The target was a DUF35 domain-containing protein from an unclassified Novosphingobium, possibly a single domain of it.

Target sequence: MMYVSAVTPFAHKSESADVTVTDGQYHCRAFSYPCHAVEGEVVTEPLQLFDEAICLMFEDAEPRIESTGDVGFRHFGVAKVLDVENDLLSVGELIFQVGELPRGLAVGDAVEFECVRIDLR

Starting nanobody (VHH), numbered sequentially along the chain: EVQLVESGGGLVQAGESLRLSCAASGSISSNAIYGWYRQPPGKQREGVAAININGRTNYAESVKGRFAISKANAKNTVYLQMNSLRPEDTAVYYCKVYTRAGNYWGQGTQVTVSS

Folding the sequences together gives this model.
């Protein structure tokens, strides 16, 4: 189960926000606009990766996700392919949708990913 | 449709180097992943290395530090530099690309490493 653990609007009365989403073990920072998220809310839809790139891994690796960059919205991680048809990756119980997952991947494949931003819709 | 043609295989002595090439043609998606696989004699095909459009690379543990995958975007060619070769690296090496449309494989190139 993934849920909102923090909501920080970018400015006073801003409709956009920096939203922390977590499953209790992993977390990420998501951009949300217009932001309707509230702290403690369960997130039922996949988070969207924006401007992502994926590379296949051949060894089992511990899942991980890290925010990087000057403002912290860029992410790097190790995920598993959750659903090839619907373009889904998972890090723990965090669920991410990519734009175009290569269809030749299989469920359970370990991948590294990077993205410019994660979006909460 | 994607076509892959490998070259550069051969017979070498343990400790020597080889460089494999894989020329790719056809329409390839922006999220494509390129890889090298190998099939040792009497064994199942196994992954060796992968590279994505951004140049991010991953390797099987058995080849880390000895092999390097790279891509020349202008030539649409992927390379596998194989250093410090061992007899256990003997295999048919295959180029593969993961695309939005599916997987495509090359025909393979034989690498034989003698002691």
């Amino acid at each position: 189960m993934m849920y909102v653990s923090a909501v920080t609007p970018f400015a006073h009365k801003s409709e956009s926000a920096d939203v922390t989403v977590t499953d209790g073990q992993y977390h990420c920072r998501a951009f949300s606009y217009p932001c309707h998220a509230v702290e403690g809310e369960v997130v039922t839809e996949p988070l969207q990766l924006f401007d992502e790139a994926i590379c296949l891994m051949f060894e089992d690796a511990e899942p991980r996700i890290e925010s990087t960059g000057d403002v912290g919205f860029r992410h790097f991680g190790v995920a598993k392919v959750l659903d090839v048809e619907n373009d889904l990756l998972s890090v723990g119980e965090l669920i991410f949708q990519v734009g175009e997952l290569p269809r030749g991947l299989a469920v359970g494949d370990a991948v590294e990913f990077e993205c410019v931003r994660i979006d909460l819709r | 449709e994607v076509q892959l043609v490998e070259s550069g295989g051969g017979l070498v002595q343990a400790g020597e180097s080889l460089r494999l090439s894989c020329a790719a043609s056809g329409s390839i998606s922006s999220n494509a992943i390129y890889g090298w696989y190998r099939q040792p004699p009497g064994k199942q095909r196994e992954g060796v290395a992968a590279i994505n459009i951004n140049g991010r690379t991953n390797y099987a543990e058995s080849v880390k530090g000895r092999f390097a995958i790279s891509k020349a975007n202008a030539k649409n060619t992927v390379y596998l530099q194989m250093n410090s070769l061992r007899p256990e690296d003997t295999a048919v090496y295959y180029c593969k690309v993961y695309t939005r449309a599916g997987n495509y494989w090359g025909q393979g190139t034989q690498v034989t490493v003698s002691s």

All structures and binding outcomes described here were computed, and none was measured.

The first design changed the binder's Asn103 to Pro, and its predicted affinity rose. In CDR3, the asparagine had rested against the target's Gly104 and hydrogen-bonded to its backbone. Proline gave up that bond but lay against both Arg103 and Gly104 of the target, while the binder's Tyr98 gained contact with the target's Pro102. The rigid ring may have steadied CDR3 against this target loop. This design became the template.

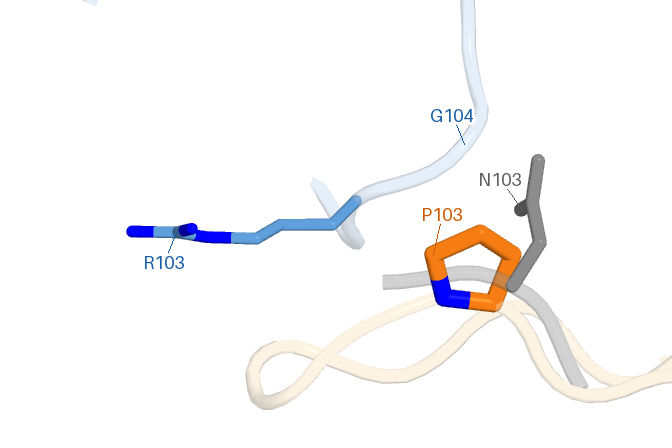
Asn103 to Pro beside the target's Arg103 and Gly104, with the old side chain in gray, the new one in orange and target residues in blue. Only one of the repeated predictions is pictured each time, with dashes for its possible hydrogen bonds; the discussion ignores those that don't recur across predictions.

Swapping in Ala50 to Arg, Asn54 to Ser and Arg56 to Tyr left the nanobody a much weaker predicted binder. No reliable pose emerged for this CDR2 variant. In the template, Ala50 had sat against the target's Phe58, Arg56 had formed a salt bridge with the target's Glu112, and Asn54 had made little contact. A long, charged side chain may have fitted poorly beside the phenyl ring, but the three effects could not be separated.

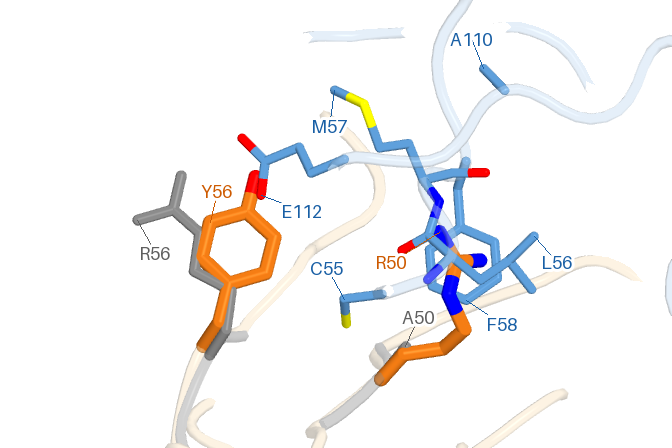
Ala50 to Arg and Arg56 to Tyr, laid onto the template's pose near the target's Cys55, Phe58 and Glu112.

Compared with the template, a design carrying Asn31 to Gly, Arg56 to Lys and Tyr98 to Asn was predicted to bind less well. Lysine preserved the salt bridge to the target's Glu112, whereas glycine lost the hydrogen bond from CDR1 to the backbone of the target's Glu100. Asn98 still touched the target's Pro102 and bonded to the backbone of its Arg103, but no longer reached Leu56, Gly104 or Leu105. The loss of this largely nonpolar packing plausibly contributed.

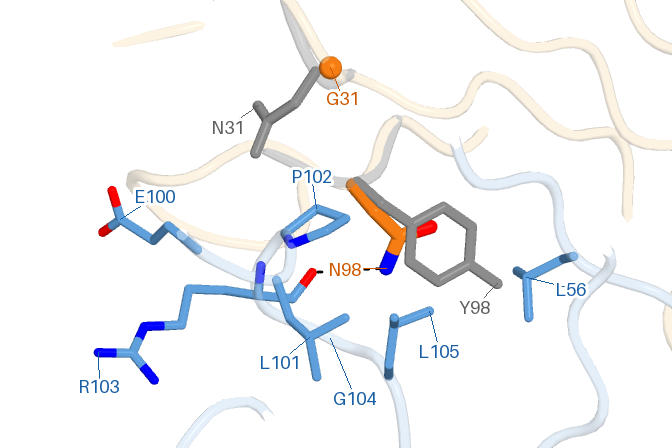
Tyr98 to Asn and Asn31 to Gly, with the target's Leu56 and Glu100 through Leu105.

Computation placed the combination of Asn31 to Asp, Ile33 to Asn and Pro103 to Phe far below the template. Its position on the target was uncertain, so only the old contacts offered clues. The binder's Ile33 had lain against the target's Ile54 and Pro102, a nonpolar setting ill suited to an amide. Aspartate would also have brought negative charge near the target's Glu100, and phenylalanine would have removed the constraint on CDR3.

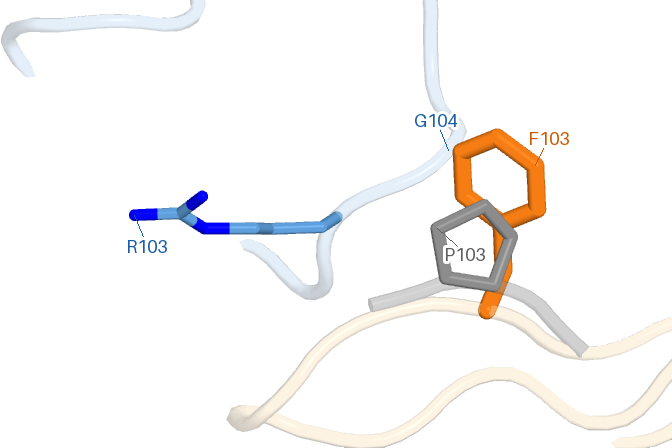
Pro103 to Phe, laid onto the template's pose beside the target's Arg103 and Gly104.

Given Asn58 to Ser and Pro103 to Arg, predicted binding dropped sharply. In CDR2, serine kept the hydrogen bond to the backbone of the target's Leu56, but lost the contact with Met57 and the bond to Glu112, probably because it was too short. The new arginine bonded to the backbone of the target's Gly104, as the original asparagine had, without proline's packing against the target's Arg103. Either substitution could have been responsible.

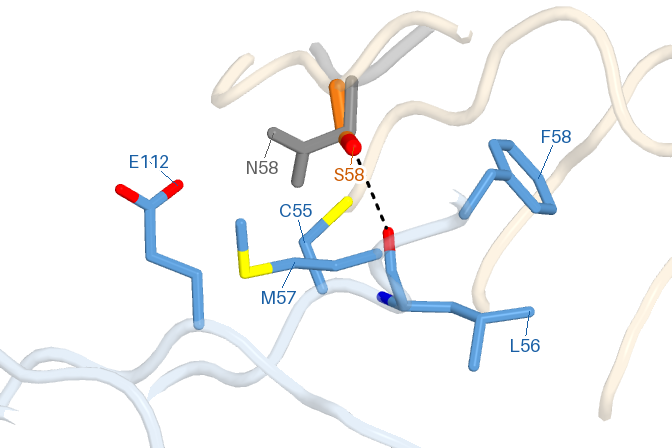
Asn58 to Ser, with the target's Cys55 through Phe58 and Glu112.

The complex bearing Asn54 to Glu, Tyr98 to Thr and Thr99 to Tyr was expected to be much looser than the template's. The model found no dependable binding arrangement. Threonine was probably too small to cover the target's Leu56, Pro102, Gly104 and Leu105 as Tyr98 had, and glutamate would have put an acid near the target's Glu114. Thr99 had bonded to the target's Arg103 through backbone atoms, leaving the effect of a larger side chain there unclear.

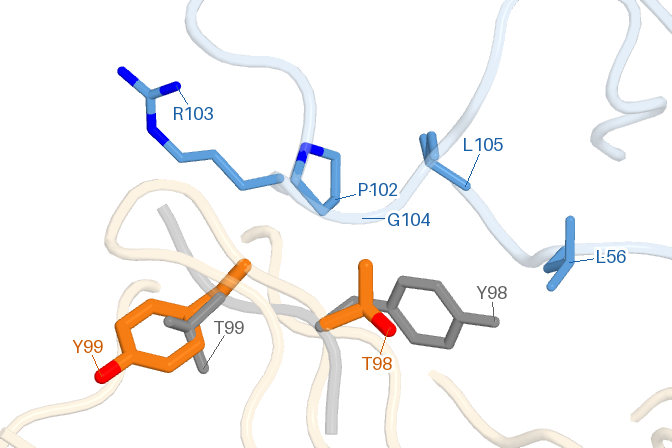
Tyr98 to Thr and Thr99 to Tyr, with the target's Leu56 and Pro102 through Leu105.

The binder was next modified through Tyr59 to Ser, Arg100 to Tyr and Gly102 to Glu, and its computed affinity fell steeply. Tyr100 still lay against the target's Glu100 and made a backbone hydrogen bond with its Arg103, but lacked arginine's salt bridge to the target's Asp87 and bond to the Leu101 backbone. Binder positions 59 and 102 only grazed the target before and after. Losing a positive charge while adding a negative one may have been costly against this acidic surface.

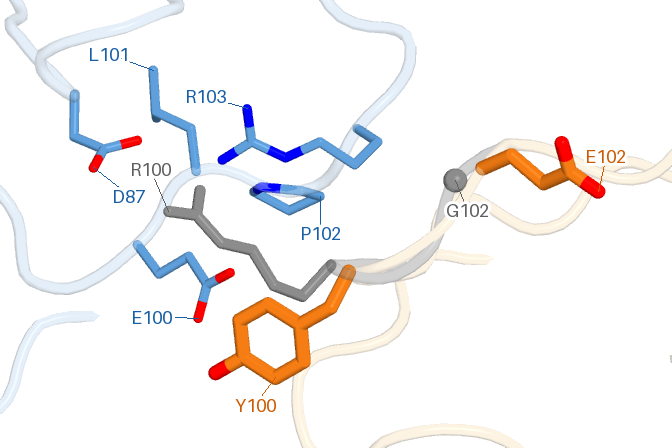
Arg100 to Tyr and Gly102 to Glu, with the target's Asp87 and Glu100 through Arg103.

Introducing Gly102 to Asn alone gave a weaker predicted binder. Both residues merely brushed the target's Arg103, so direct contacts did not explain the result. Nearby, however, the binder's Tyr98 lost contact with the target's Pro102, and its Arg100 lost the links to the target's Asp87 and Leu101. Glycine may have allowed a CDR3 conformation that residues with side chains adopted less readily, which would also fit the preceding design.

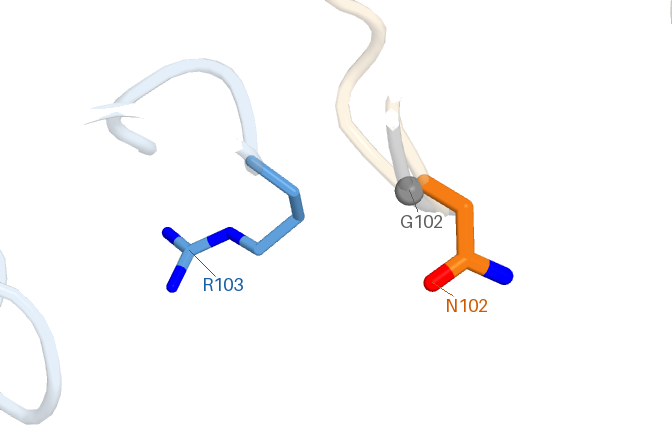
Gly102 to Asn beside the target's Arg103.

Against the template, the pairing of Asn58 to His and Thr99 to Ser came out better in predicted binding. Histidine lost the hydrogen bond to the backbone of the target's Leu56, but kept the one to Glu112 and packed against Cys55, Leu56, Met57 and Glu112. Ser99 retained the backbone bond to the target's Arg103, and the binder's Arg100 switched its salt bridge from the target's Asp87 to Glu100. The broad, polar imidazole ring was the likelier source of the gain, although it was not tested alone. Both substitutions entered the template.

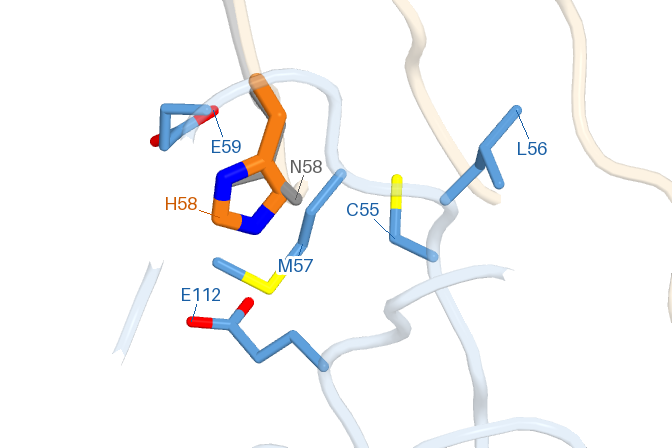
Asn58 to His, with the target's Cys55, Leu56, Met57, Glu59 and Glu112.

Calculations put Tyr98 to Phe about level with the template. Phenylalanine stayed against the target's Leu56, Gly104 and Leu105, and exchanged contact with Pro102 for contact with Arg103. The tyrosine hydroxyl thus appeared dispensable at this largely nonpolar patch. The template kept Tyr98.

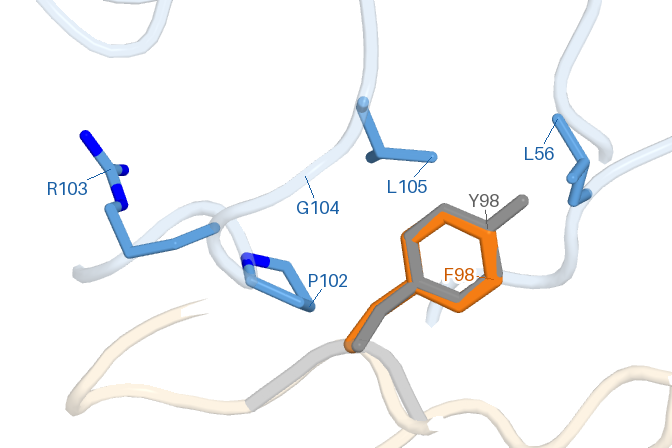
Tyr98 to Phe, with the target's Leu56 and Pro102 through Leu105.

With Tyr34 to Phe, Asn54 to Arg and Thr57 to Ala, modelled binding rose. Asn54 had hydrogen-bonded to the target's Glu114. Arginine instead formed a salt bridge with the target's Asp51, bonded to the backbones of Asp51 and Glu52, and lay against Ala53, a good match for a long cationic side chain. Binder positions 34 and 57 had no persistent target contact in either form. Arg54 was therefore the most evident contributor, although indirect effects of the other two remained possible. All three were carried into the template.

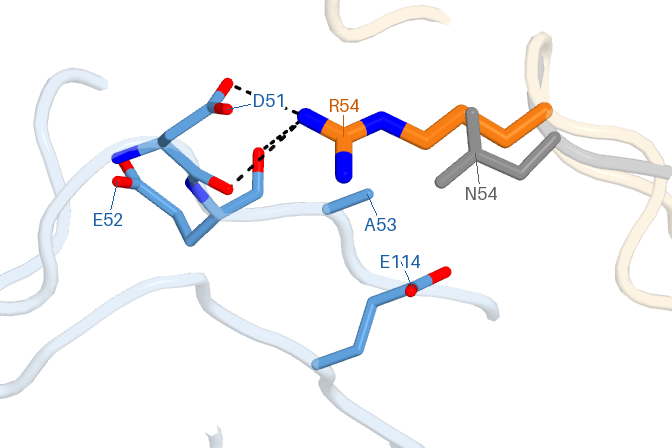
Asn54 to Arg, with the target's Asp51, Glu52, Ala53 and Glu114.

The complex formed with Ile51 to Leu, Asn52 to Lys and Ala101 to Gln was predicted to be far looser than the template's. No pose could be assigned with confidence. The binder's Ile51 and Ala101 had hardly met the target, whereas its Asn52 had bonded to the backbone of the target's Ile54 and nestled against Ile54 and Cys55. Lysine may have been too long to replace a compact amide so close to this strand.

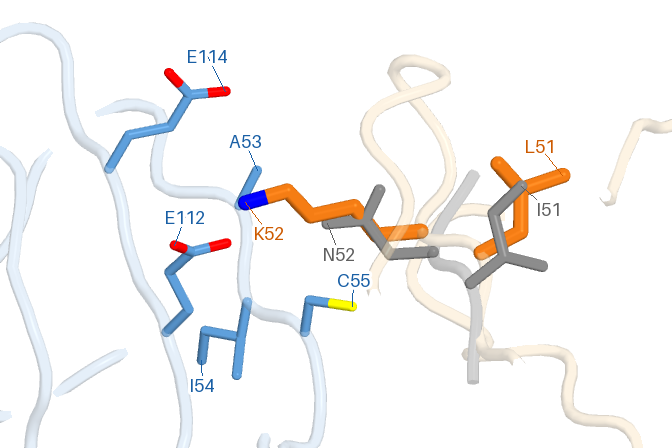
Asn52 to Lys and Ile51 to Leu, with the target's Ala53 through Cys55, Glu112 and Glu114.

Another design introduced Asn31 to Gly, Ile33 to Lys and His58 to Asn, and its predicted affinity fell a long way. The binding mode was unresolved. Lysine would have placed a charge where isoleucine had met the target's Ile54, Cys55 and Pro102, and glycine removed the amide that had bonded to the target's Glu100. Asparagine at binder position 58 had supported a pose in earlier templates, which pointed tentatively to the CDR1 substitutions.

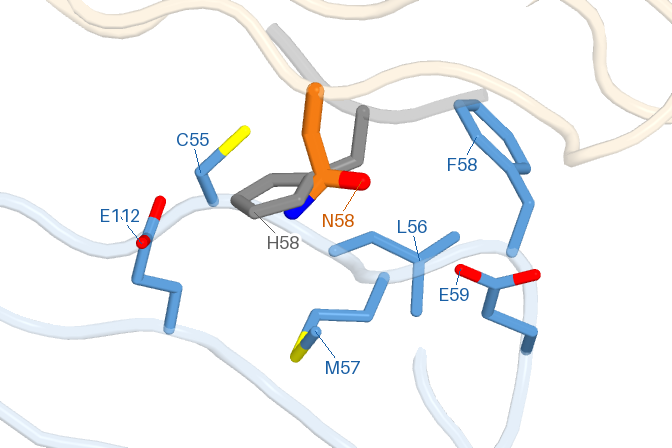
His58 to Asn, with the target's Cys55 through Glu59 and Glu112.

Swapping in Arg54 to Asn, Arg56 to Tyr and Pro103 to Asn was expected to weaken the binder greatly. Asn54 only skimmed the target's Glu52 and Ala53, and the bridge to Asp51 was gone. Tyr56 traded the salt bridge with the target's Glu112 for packing on Ala53, Cys55, Glu112 and Phe113, while Asn103 returned to its original contacts with the target's Gly104. Because the design undid two substitutions from earlier gains, the drop could not be assigned to tyrosine.

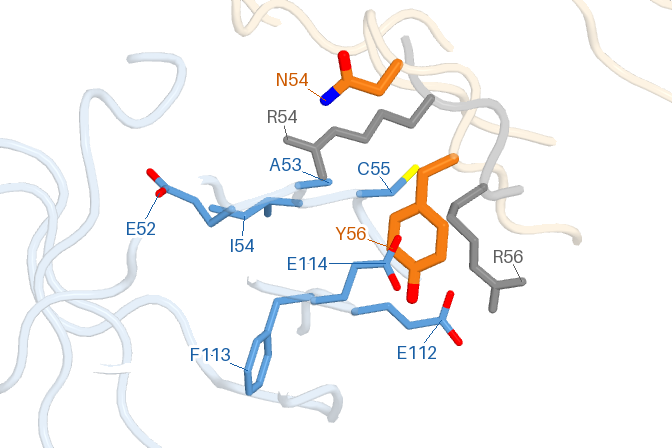
Arg56 to Tyr and Arg54 to Asn, with the target's Glu52 through Cys55 and Glu112 through Glu114.

Relative to the template, Tyr98 to Leu with Arg100 to Lys was roughly equivalent in computed binding. Leucine no longer reached the target's Leu56 but still covered Pro102, Gly104 and Leu105. Lysine remained against the target's Glu100 without the salt bridge. Neither an aromatic ring at binder position 98 nor that bridge seemed essential when hydrophobic bulk and positive charge were preserved. The template was retained.

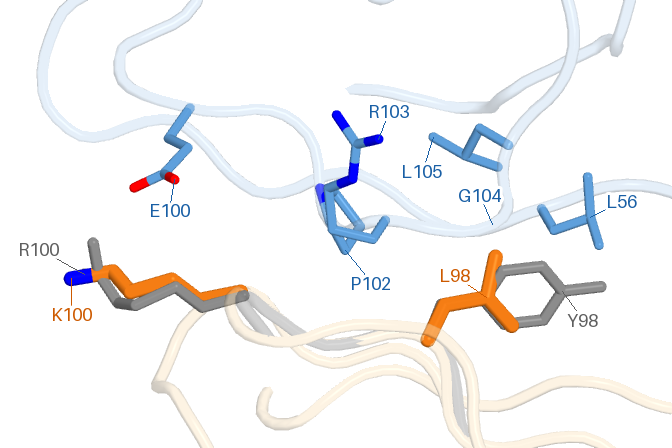
Tyr98 to Leu and Arg100 to Lys, with the target's Leu56, Glu100 and Pro102 through Leu105.

Prediction placed Asn31 to Lys below the template. Lysine formed a salt bridge with the target's Glu52, but gave up asparagine's bond to the Glu100 backbone and its contact with Pro102. The binder's Tyr37 also lost contact with the target's Phe58, and its Arg54 lost the bond to the target's Glu52. The new charge pair apparently did not compensate for the short amide's fit against the target loop.

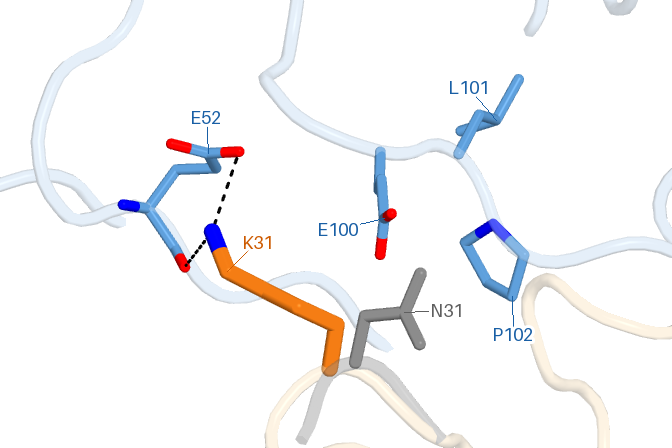
Asn31 to Lys, with the target's Glu52 and Glu100 through Pro102.

Given Arg56 to Trp, predicted binding stayed about level. The salt bridge to the target's Glu112 was replaced by packing across two target strands, at Ala53 to Cys55 and Glu112 to Glu114. The binder's Arg54 gained a bridge to the target's Glu114 but lost its backbone bonds to Asp51 and Glu52. Broad aromatic contact seemed to offset these losses without exceeding them, and the template kept Arg56.

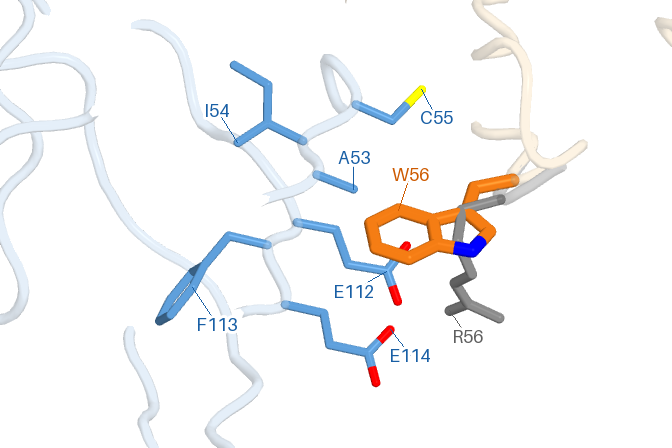
Arg56 to Trp, with the target's Ala53 through Cys55 and Glu112 through Glu114.

The best design overall carried Tyr34 to Phe, Asn54 to Arg, Thr57 to Ala, Asn58 to His, Thr99 to Ser and Pro in place of Asn103. It was predicted to bind far better than the starting nanobody, with a confidently modelled interface.

Final sequence: EVQLVESGGGLVQAGESLRLSCAASGSISSNAIFGWYRQPPGKQREGVAAINIRGRAHYAESVKGRFAISKANAKNTVYLQMNSLRPEDTAVYYCKVYSRAGPYWGQGTQVTVSS

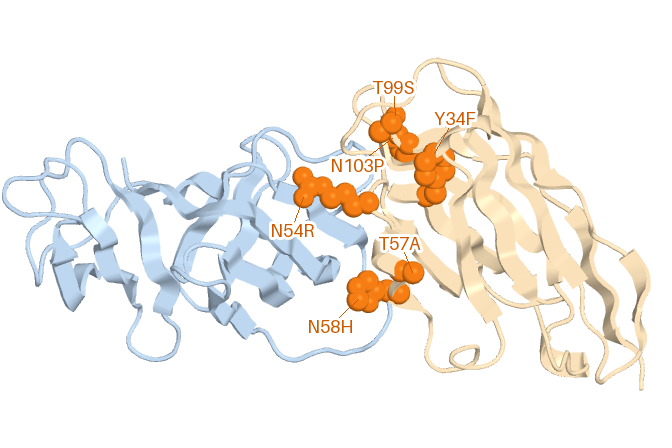
The final complex, with the target in pale blue, the binder in pale orange and side chains that differ from the start as orange spheres.

Overall, the predictions favored a binder that combined close packing along the target's Ile54 to Phe58 with polar contacts to the surrounding acids. In CDR2, this meant a small Ala50 against the target's Phe58, a compact Asn52 at its Ile54 backbone, Arg54 reaching its Asp51, and His58 meeting its Cys55, Met57, Glu59 and Glu112. Binder position 56 accepted either arginine or tryptophan. From the framework, Tyr37 also met the target's Phe58, and Lys64 paired with its Glu59.

Against the target's Glu100 to Leu105 loop, the predictions favored the binder's Asn31, a hydrophobic Ile33, a sizeable nonpolar side chain at 98 (Tyr, Phe or Leu), a backbone bond from 99, a basic residue at 100, Gly102 and Pro103. They disfavored lysine at binder position 31 and asparagine at 102, each tested alone. On the weaker evidence of combined substitutions, they also argued against polar or charged residues at 33, small polar residues at 98, long side chains at 50 or 52, and added negative charge.